Researcher: The target is a sulfotransferase family protein from Nocardioides, possibly a single domain: MAERIYWHIGLPKTGTTYLQKILWNNREELERSGISLPAAGHRRSLWAALDLMGNTRLDRRHPDAPGSWERLCQELDSVEGTALLTHEFFCGATAQQVERAVARLAPAEIHVVITARDAAGMLTAGWQEHVKNGGVSTLREVAELAEPAEFGWWVWDLGQVVERWAGAVPAGRIHVLPMPERSEGPDQHWRNFAKVIGSDAVIEGAEAEANRSLGVVQAEALRRVNQKLRGFGRPVDRGVWIRGYLGEDHLARQHSERVRLEDDLLRDCRERSERAADLIERLGIQVVGSPDRLLVAPGEPSGRTLESVGADEVADALAGLVSTLVADVREERAANARSAAGTAPEPEARGVRRIRERVQSVISSARTDHQSSS

The starting minibinder is: MATVEDLKNALSDDYKELLRRQYRERYGQDEIPSDDPREFADAYVDVLDEISIYGDEDAEEVRERFEEVLD

This is the structural model for those sequences.
Amino acid sequence: MAERIYWHIGLPKTGTTYLQKILWNNREELERSGISLPAAGHRRSLWAALDLMGNTRLDRRHPDAPGSWERLCQELDSVEGTALLTHEFFCGATAQQVERAVARLAPAEIHVVITARDAAGMLTAGWQEHVKNGGVSTLREVAELAEPAEFGWWVWDLGQVVERWAGAVPAGRIHVLPMPERSEGPDQHWRNFAKVIGSDAVIEGAEAEANRSLGVVQAEALRRVNQKLRGFGRPVDRGVWIRGYLGEDHLARQHSERVRLEDDLLRDCRERSERAADLIERLGIQVVGSPDRLLVAPGEPSGRTLESVGADEVADALAGLVSTLVADVREERAANARSAAGTAPEPEARGVRRIRERVQSVISSARTDHQSSS
Amino acid sequence: MATVEDLKNALSDDYKELLRRQYRERYGQDEIPSDDPREFADAYVDVLDEISIYGDEDAEEVRERFEEVLD
């Protein structure tokens, strides 16, 4: 059994993918520094989290998915020293599930790591995620959803998560990492995480990418486009055509104010954030980073409410979208004409995919050259 | 024996694009750096399983396609 386990449990939309990318790409360096990343836990972490949480449909995902939590525990049984687990779905475990997990991992010294932000940031990020996945619900409707284990206030409300986990893990072994401000630098979130886990490993690719959230007008425009889309219901359609093509390649290149919550929703989020911060202070839970980042910012809220977005603004955003879609279709037809003239094999319907591949390849090459690695 | 290229050719263009986006997001690379077809297939399905919050229909379909090629 590992002597110490750092268990990063979430929250969702708190830079977890950024941290996990660093950990995976630098695994050998982290292991040389004394931190084991269990292969089953890192690559199959979703299955382990769902299995721990008692998902009864896990065999429908994959024949090998049932029992993933116990297989992860067996890998940890063979670790000497320090291990690290990470998946943002773990935070959704019930207090009883956490208690059983901690008992199974005894006598390991378990440290729970929670990356966090204020409740207004969580609600806003959750709603944008919904829309980017083809969702049609308004932000207010999302704020009122019943609590699923992977979605809603059950996992967005830091206070609720801390209450469930602090029952089984001593407060001195819980670490809360607020999302840094952009002004703190592009690697500050990793530096805070590395400090908690006691890593001095020299790592590459620690710069965070800019947040790709949509402006308030563009997010509403996408939601309205989703209401009209037909035949885009499969996860692959949502990932490629809605999130990727409409969102990332087109609407994210437009500009408007950030989403601001209506006053009643903002007040609720402020109260949730204050209760979470008060609980953390009362229990003596360590905060690594700026504790004020757990609170809704004081003063006048920035941005615009969805209710303030006018029909003309949405129409202008959609006209801009159509303009860039027409440019893409024209480019694709020109590329096809060149290929046909060169006697190349007739390519499949692909304009979006070819343009994306070029853009993503250029971005990846630029990051590699910037990092001085190849 | 099956190759990584045989596996790639079993995928629709939409699935290839989904992998490139998701693998880049998670690992900073456009594709899995492996010439071993079993290792490639397993890593591809793992990336798909981490995308879907509500279901694995795409991951299951891709897994079935890969097992047909690997047989």

How does it sit?

Modeller: Every structure and binding outcome here is predicted, not measured. The binder's second helix lies along the target's Val236 to Gly244 stretch, with its far end near target Gln20 and Asn25. The third helix meets target Arg43, Arg44 and Trp47, a loop reaches target Phe89, and acidic residues on the fourth helix pair with target Arg234.

Researcher: Is this binder improved by Asp14Tyr with Ile53Tyr?

Modeller: It appears not; predicted binding is far worse. Binder Asp14 hydrogen-bonds to target Trp241, despite the like-charged target Asp237 nearby, and binder Ile53 rests on target Phe89. The mutant has no reliable placement. Either tyrosine could be too bulky, but the pair can't be separated.

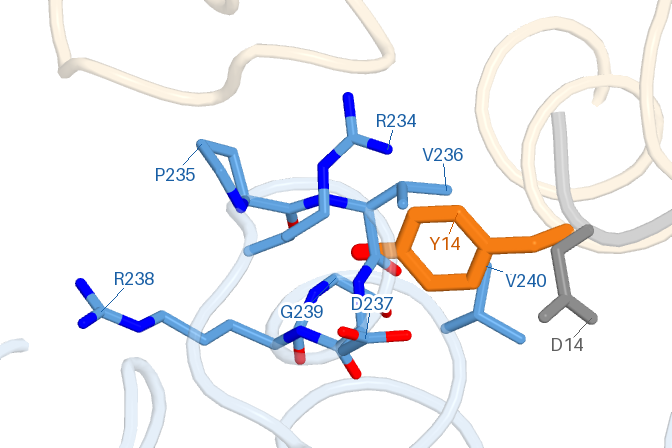
Asp14Tyr, laid onto the earlier pose near target Arg234 to Val240, with the old side chain gray, the new one orange and target residues blue. Throughout, dashed lines are the polar contacts of just the one model drawn; a bond that most other predictions lack is treated as absent in the text.

Researcher: Weaker or stronger: the binder with Leu18Met and Arg26Ala?

Modeller: Much weaker, by prediction, with no dependable pose. Binder Leu18 nestles against target Val236, Gly239 and Val240, while binder Arg26 hydrogen-bonds to target Gln20. Methionine is more flexible than leucine and alanine can't make that side-chain bond, so either might matter.

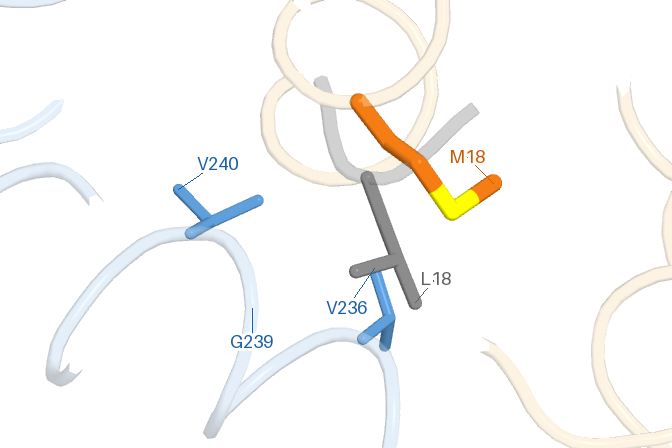
Leu18Met beside target Val236, Gly239 and Val240.

Researcher: Would you keep the Gly55Ala mutant or drop it?

Modeller: Drop it; predicted binding suffers. The binder's loop glycine only grazes target Arg61. Alanine reaches target Pro235, but the binder shifts, losing its Asp49 hydrogen bond to target Trp47 and its Asp58 packing against target Val236. The loop may need glycine's backbone freedom.

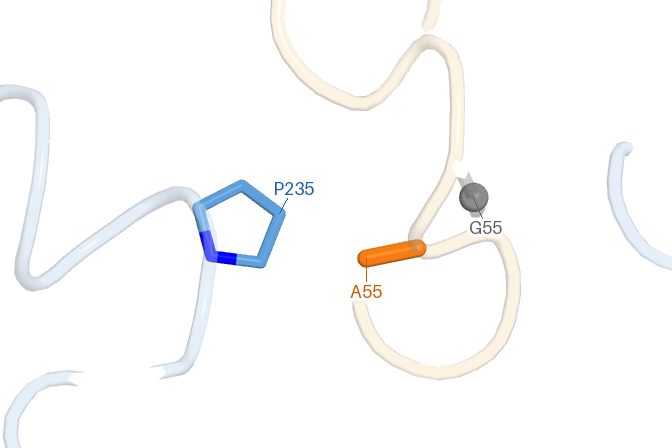
Gly55Ala beside target Pro235.

Researcher: I'm worried Asp56Asn might wreck binding. Should I be?

Modeller: No, it is predicted to enhance it, and becomes the running best. In the same loop, aspartate just brushes target Arg61, whereas asparagine settles against target Pro235 as the pose adjusts. A neutral amide plausibly suits that nonpolar ring better than a charge does.

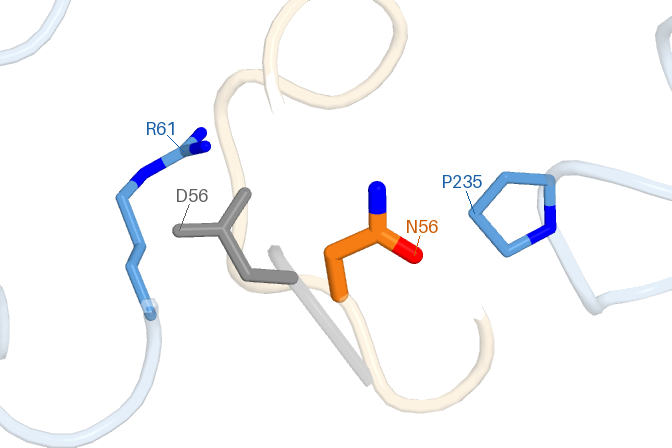
Asp56Asn with target Arg61 and Pro235.

Researcher: Should the Asp46Glu mutant bind worse than the running best?

Modeller: No, it is expected to bind about the same, so we keep aspartate. On the binder's third helix, Asp46 forms salt bridges with target Arg43 and Arg44. Glutamate lies against both but bridges only Arg44, and binder Tyr27 leaves target Trp24. Either acid seems to suit this positive patch.

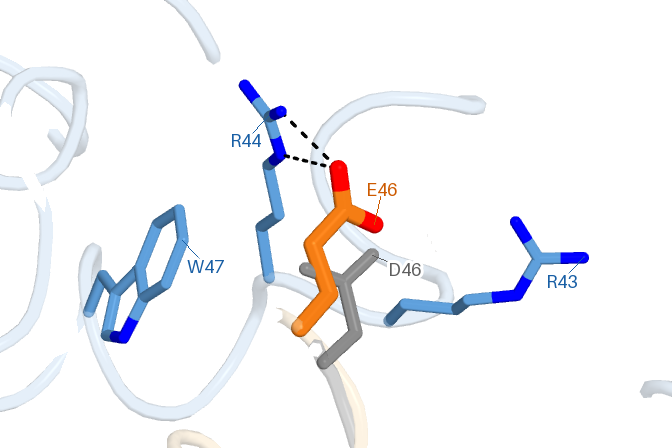
Asp46Glu with target Arg43, Arg44 and Trp47.

Researcher: True or false: with Arg20Gly, the binder no longer binds as well as the running best.

Modeller: True, it is predicted to bind less well. Neither residue holds a lasting contact with the target, so contacts don't explain it. Glycine may loosen the binder's second helix, which would fit the altered pose.

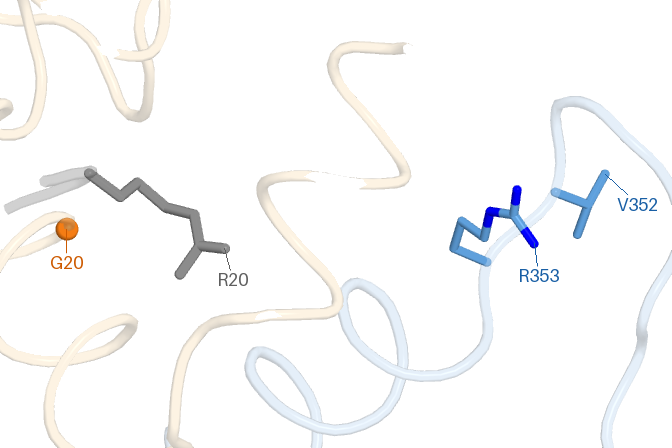
Arg20Gly with target Val352 and Arg353.

Researcher: Does Glu17His improve the binder?

Modeller: It appears not; modelled binding worsens sharply. Glutamate on the second helix leans on target Val240, while histidine finds no stable partner. The binder moves, and its Asp14 meets that valine instead. Perhaps the ring can't lie where glutamate's flexible chain does.

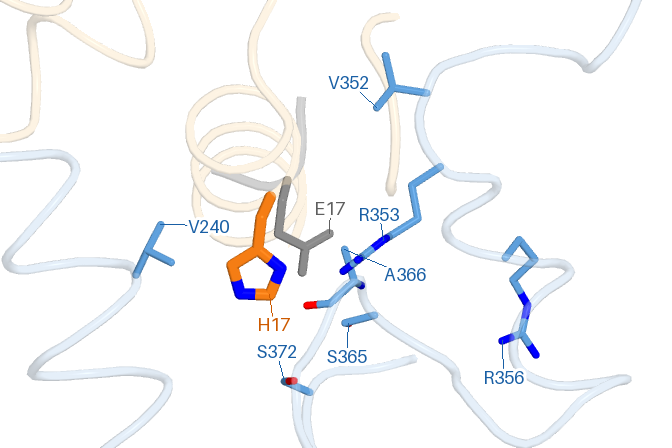
Glu17His with target Val240, Arg353 and Arg356.

Researcher: Is the binder weaker or stronger with Arg21Val?

Modeller: Far weaker, as predicted, and no convincing pose emerges. Binder Arg21 reaches across target Gly244 and forms salt bridges with target Glu248 and Asp249. Valine is short and uncharged, so it probably removes an important anchor.

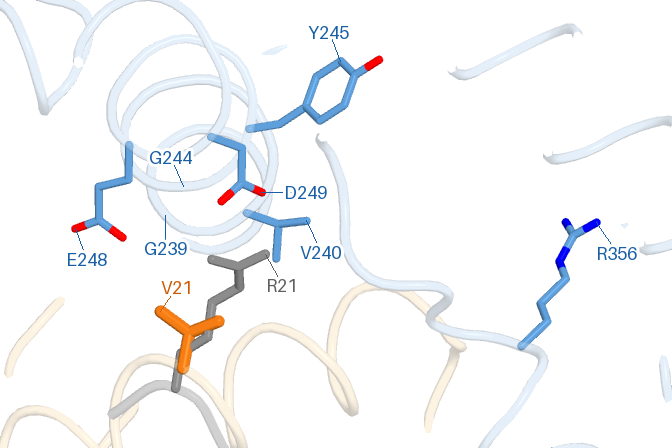
Arg21Val with target Gly244, Glu248 and Asp249.

Researcher: Keep or drop the Tyr54Asn mutant?

Modeller: Keep it; predicted binding improves, making it the running best. The binder's loop tyrosine only skims target Arg61 and Phe151, and asparagine makes no persistent contact. The pose changes, though, and binder Glu57 gains a salt bridge with target Arg234. Shedding an underused ring may let the neighbouring helix seat better.

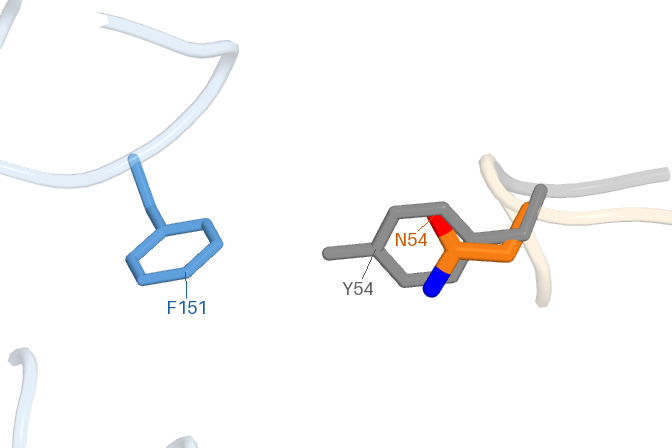
Tyr54Asn with target Phe151.

Researcher: Should I worry that Glu57Asp with Glu64Arg might wreck binding?

Modeller: Yes, binding is predicted to worsen. On the binder's fourth helix, the shorter Asp57 loses the salt bridge to target Arg234, while position 64 stays clear of the target either way. The binder shifts, its Asp49 no longer packing against target Trp47, nor its Asp58 against target Pro235. Lost reach is plausible, but the added positive charge could contribute.

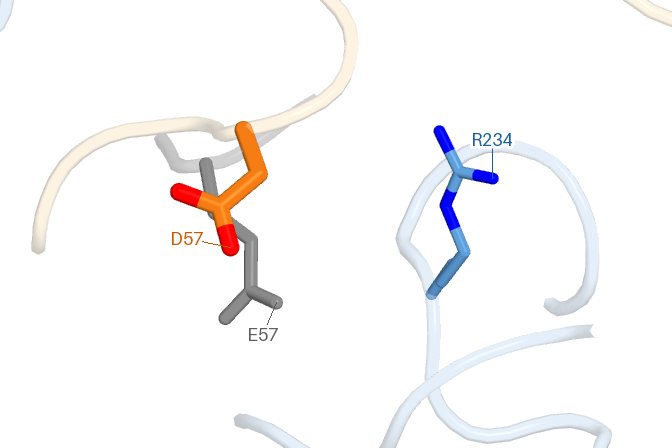
Glu57Asp beside target Arg234.

Researcher: Would the Tyr27Thr mutant bind worse than the running best?

Modeller: Yes, far worse in the prediction. Threonine preserves the backbone hydrogen bond to target Asn25 but loses tyrosine's packing against target Arg43. The pose moves, costing binder Glu57 its salt bridge and binder Asp58 its packing, both with target Arg234. The ring at this end of the second helix seems to steady the whole interface.

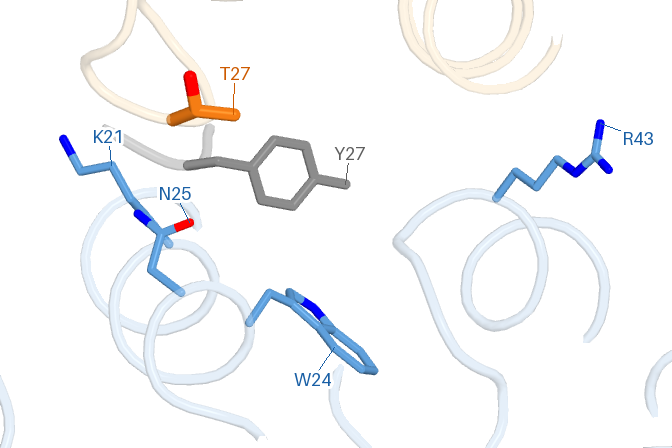
Tyr27Thr with target Trp24, Asn25 and Arg43.

Researcher: True or false: with Ala43Ile and Leu48Phe, the binder no longer matches the running best.

Modeller: False; it is predicted to bind better and becomes the running best. Both sit on the binder's third helix. Isoleucine, like alanine, rests on target Arg43 and may cover more of its hydrocarbon stem. Neither residue at 48 holds a target contact, though phenylalanine could firm up the fold. The credit can't be divided.

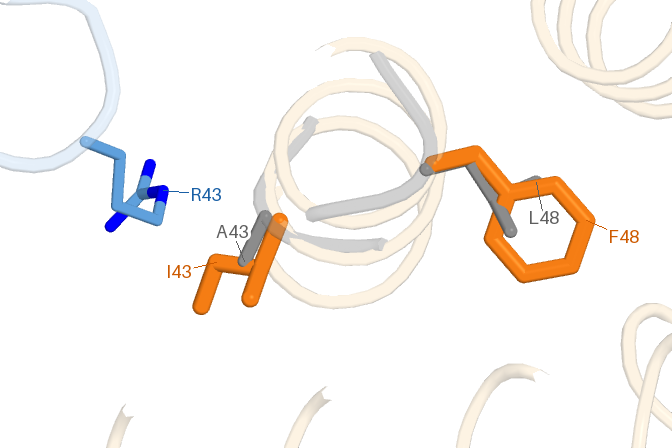
Ala43Ile and Leu48Phe, with target Arg43.

Researcher: Is the binder improved by Tyr15Ala with Leu18Met?

Modeller: It appears not; computed binding worsens. Binder Tyr15 hydrogen-bonds to target Arg234 and covers target Val236, which alanine hardly reaches. Methionine keeps leucine's partners. Binder Phe48 and Ile51 now meet target Val236, and Ile51 also target Pro235, apparently without compensating. Losing tyrosine is the likelier cause, but Leu18Met also features in the earlier weakened pair, so it isn't cleared.

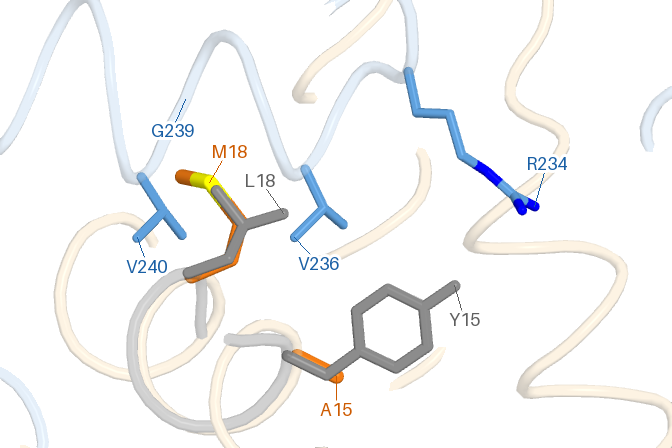
Tyr15Ala and Leu18Met with target Arg234, Val236, Gly239 and Val240.

Researcher: Weaker or stronger with Ile43Val?

Modeller: Weaker, according to the prediction. Valine still touches target Arg43, but the pose shifts, bringing binder Ile51 onto target Pro235 and binder Asp13 away from the like-charged target Glu357. Those changes don't explain a loss. With binder Phe48 unchanged, isoleucine's extra carbon itself appears useful.

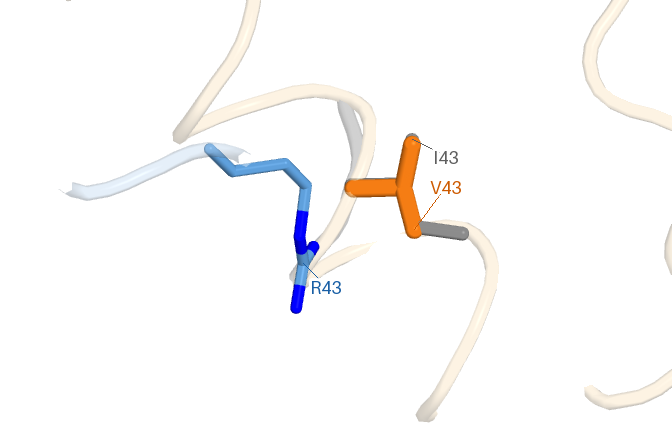
Ile43Val beside target Arg43.

Researcher: Would you keep or drop Glu17Ala with Asp49Trp?

Modeller: Drop it; predicted binding suffers badly, with no trustworthy placement. Binder Glu17 lies against target Val240, and binder Asp49 hydrogen-bonds to target Trp47 and forms a salt bridge with target Arg61. Alanine offers less surface, while tryptophan removes the charge and may crowd the site. Either or both could be responsible.

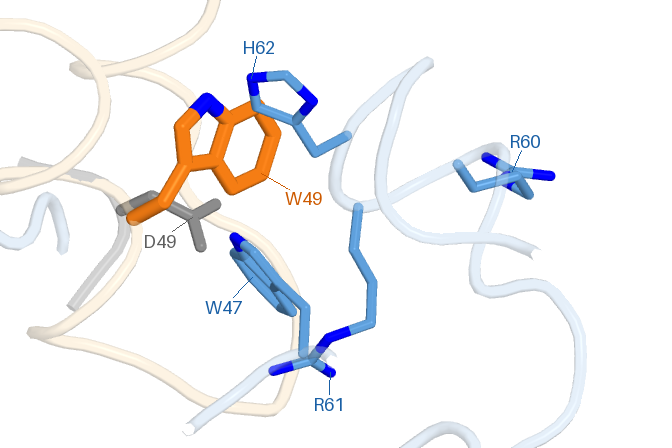
Asp49Trp with target Trp47, Arg60, Arg61 and His62.

Researcher: I'm worried about Glu60Met. Could it wreck binding?

Modeller: No, it seems to leave predicted binding alone, and the running best stands. Both side chains on the fourth helix only graze target Arg60 and Arg61. The pose shifts and binder Glu57 loses its bridge to target Arg234, so that bridge looks dispensable here.

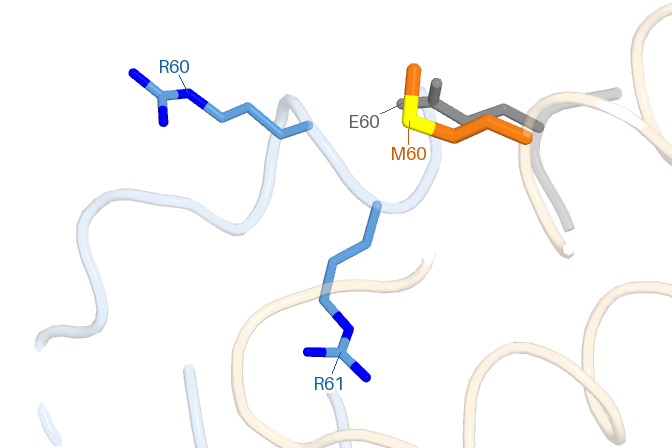
Glu60Met with target Arg60 and Arg61.

Researcher: Which design is best overall?

Modeller: The one carrying Ala43Ile, Leu48Phe, Tyr54Asn and Asp56Asn. It is predicted to bind far better than the start, with a confidently modelled interface.

Its sequence is: MATVEDLKNALSDDYKELLRRQYRERYGQDEIPSDDPREFADIYVDVFDEISINGNEDAEEVRERFEEVLD

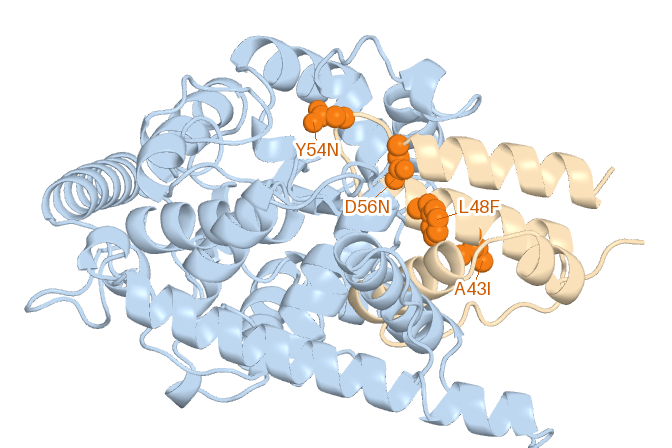
The whole final complex, target pale blue and binder pale orange, with side chains that differ from the start as orange spheres.

Researcher: So what does this target want from a binder?

Modeller: The predictions favor a second helix with a long, positive side chain at 21 for target Glu248 and Asp249, glutamate at 17 against target Val240, and tyrosine at 27 against target Arg43. Binder Asp14, Tyr15, Leu18, Arg26, Asp49 and Ile53 also look worth keeping, although the evidence comes only from paired substitutions.

The target's arginines are best met mainly with acids: aspartate or glutamate at binder 46 for Arg43 and Arg44, aspartate at 49 for Arg61, and binder Glu57, Asp58 and Glu61 around Arg234. Isoleucine at binder 43 adds nonpolar packing, accompanied by Phe48. In the loop, the predictions favor asparagine at 54 and 56 with glycine between them.

They disfavor shrinking the side chains at binder 21, 27 and 43, putting glycine into the helix at 20 and, less certainly, placing large aromatics at 14, 49 or 53.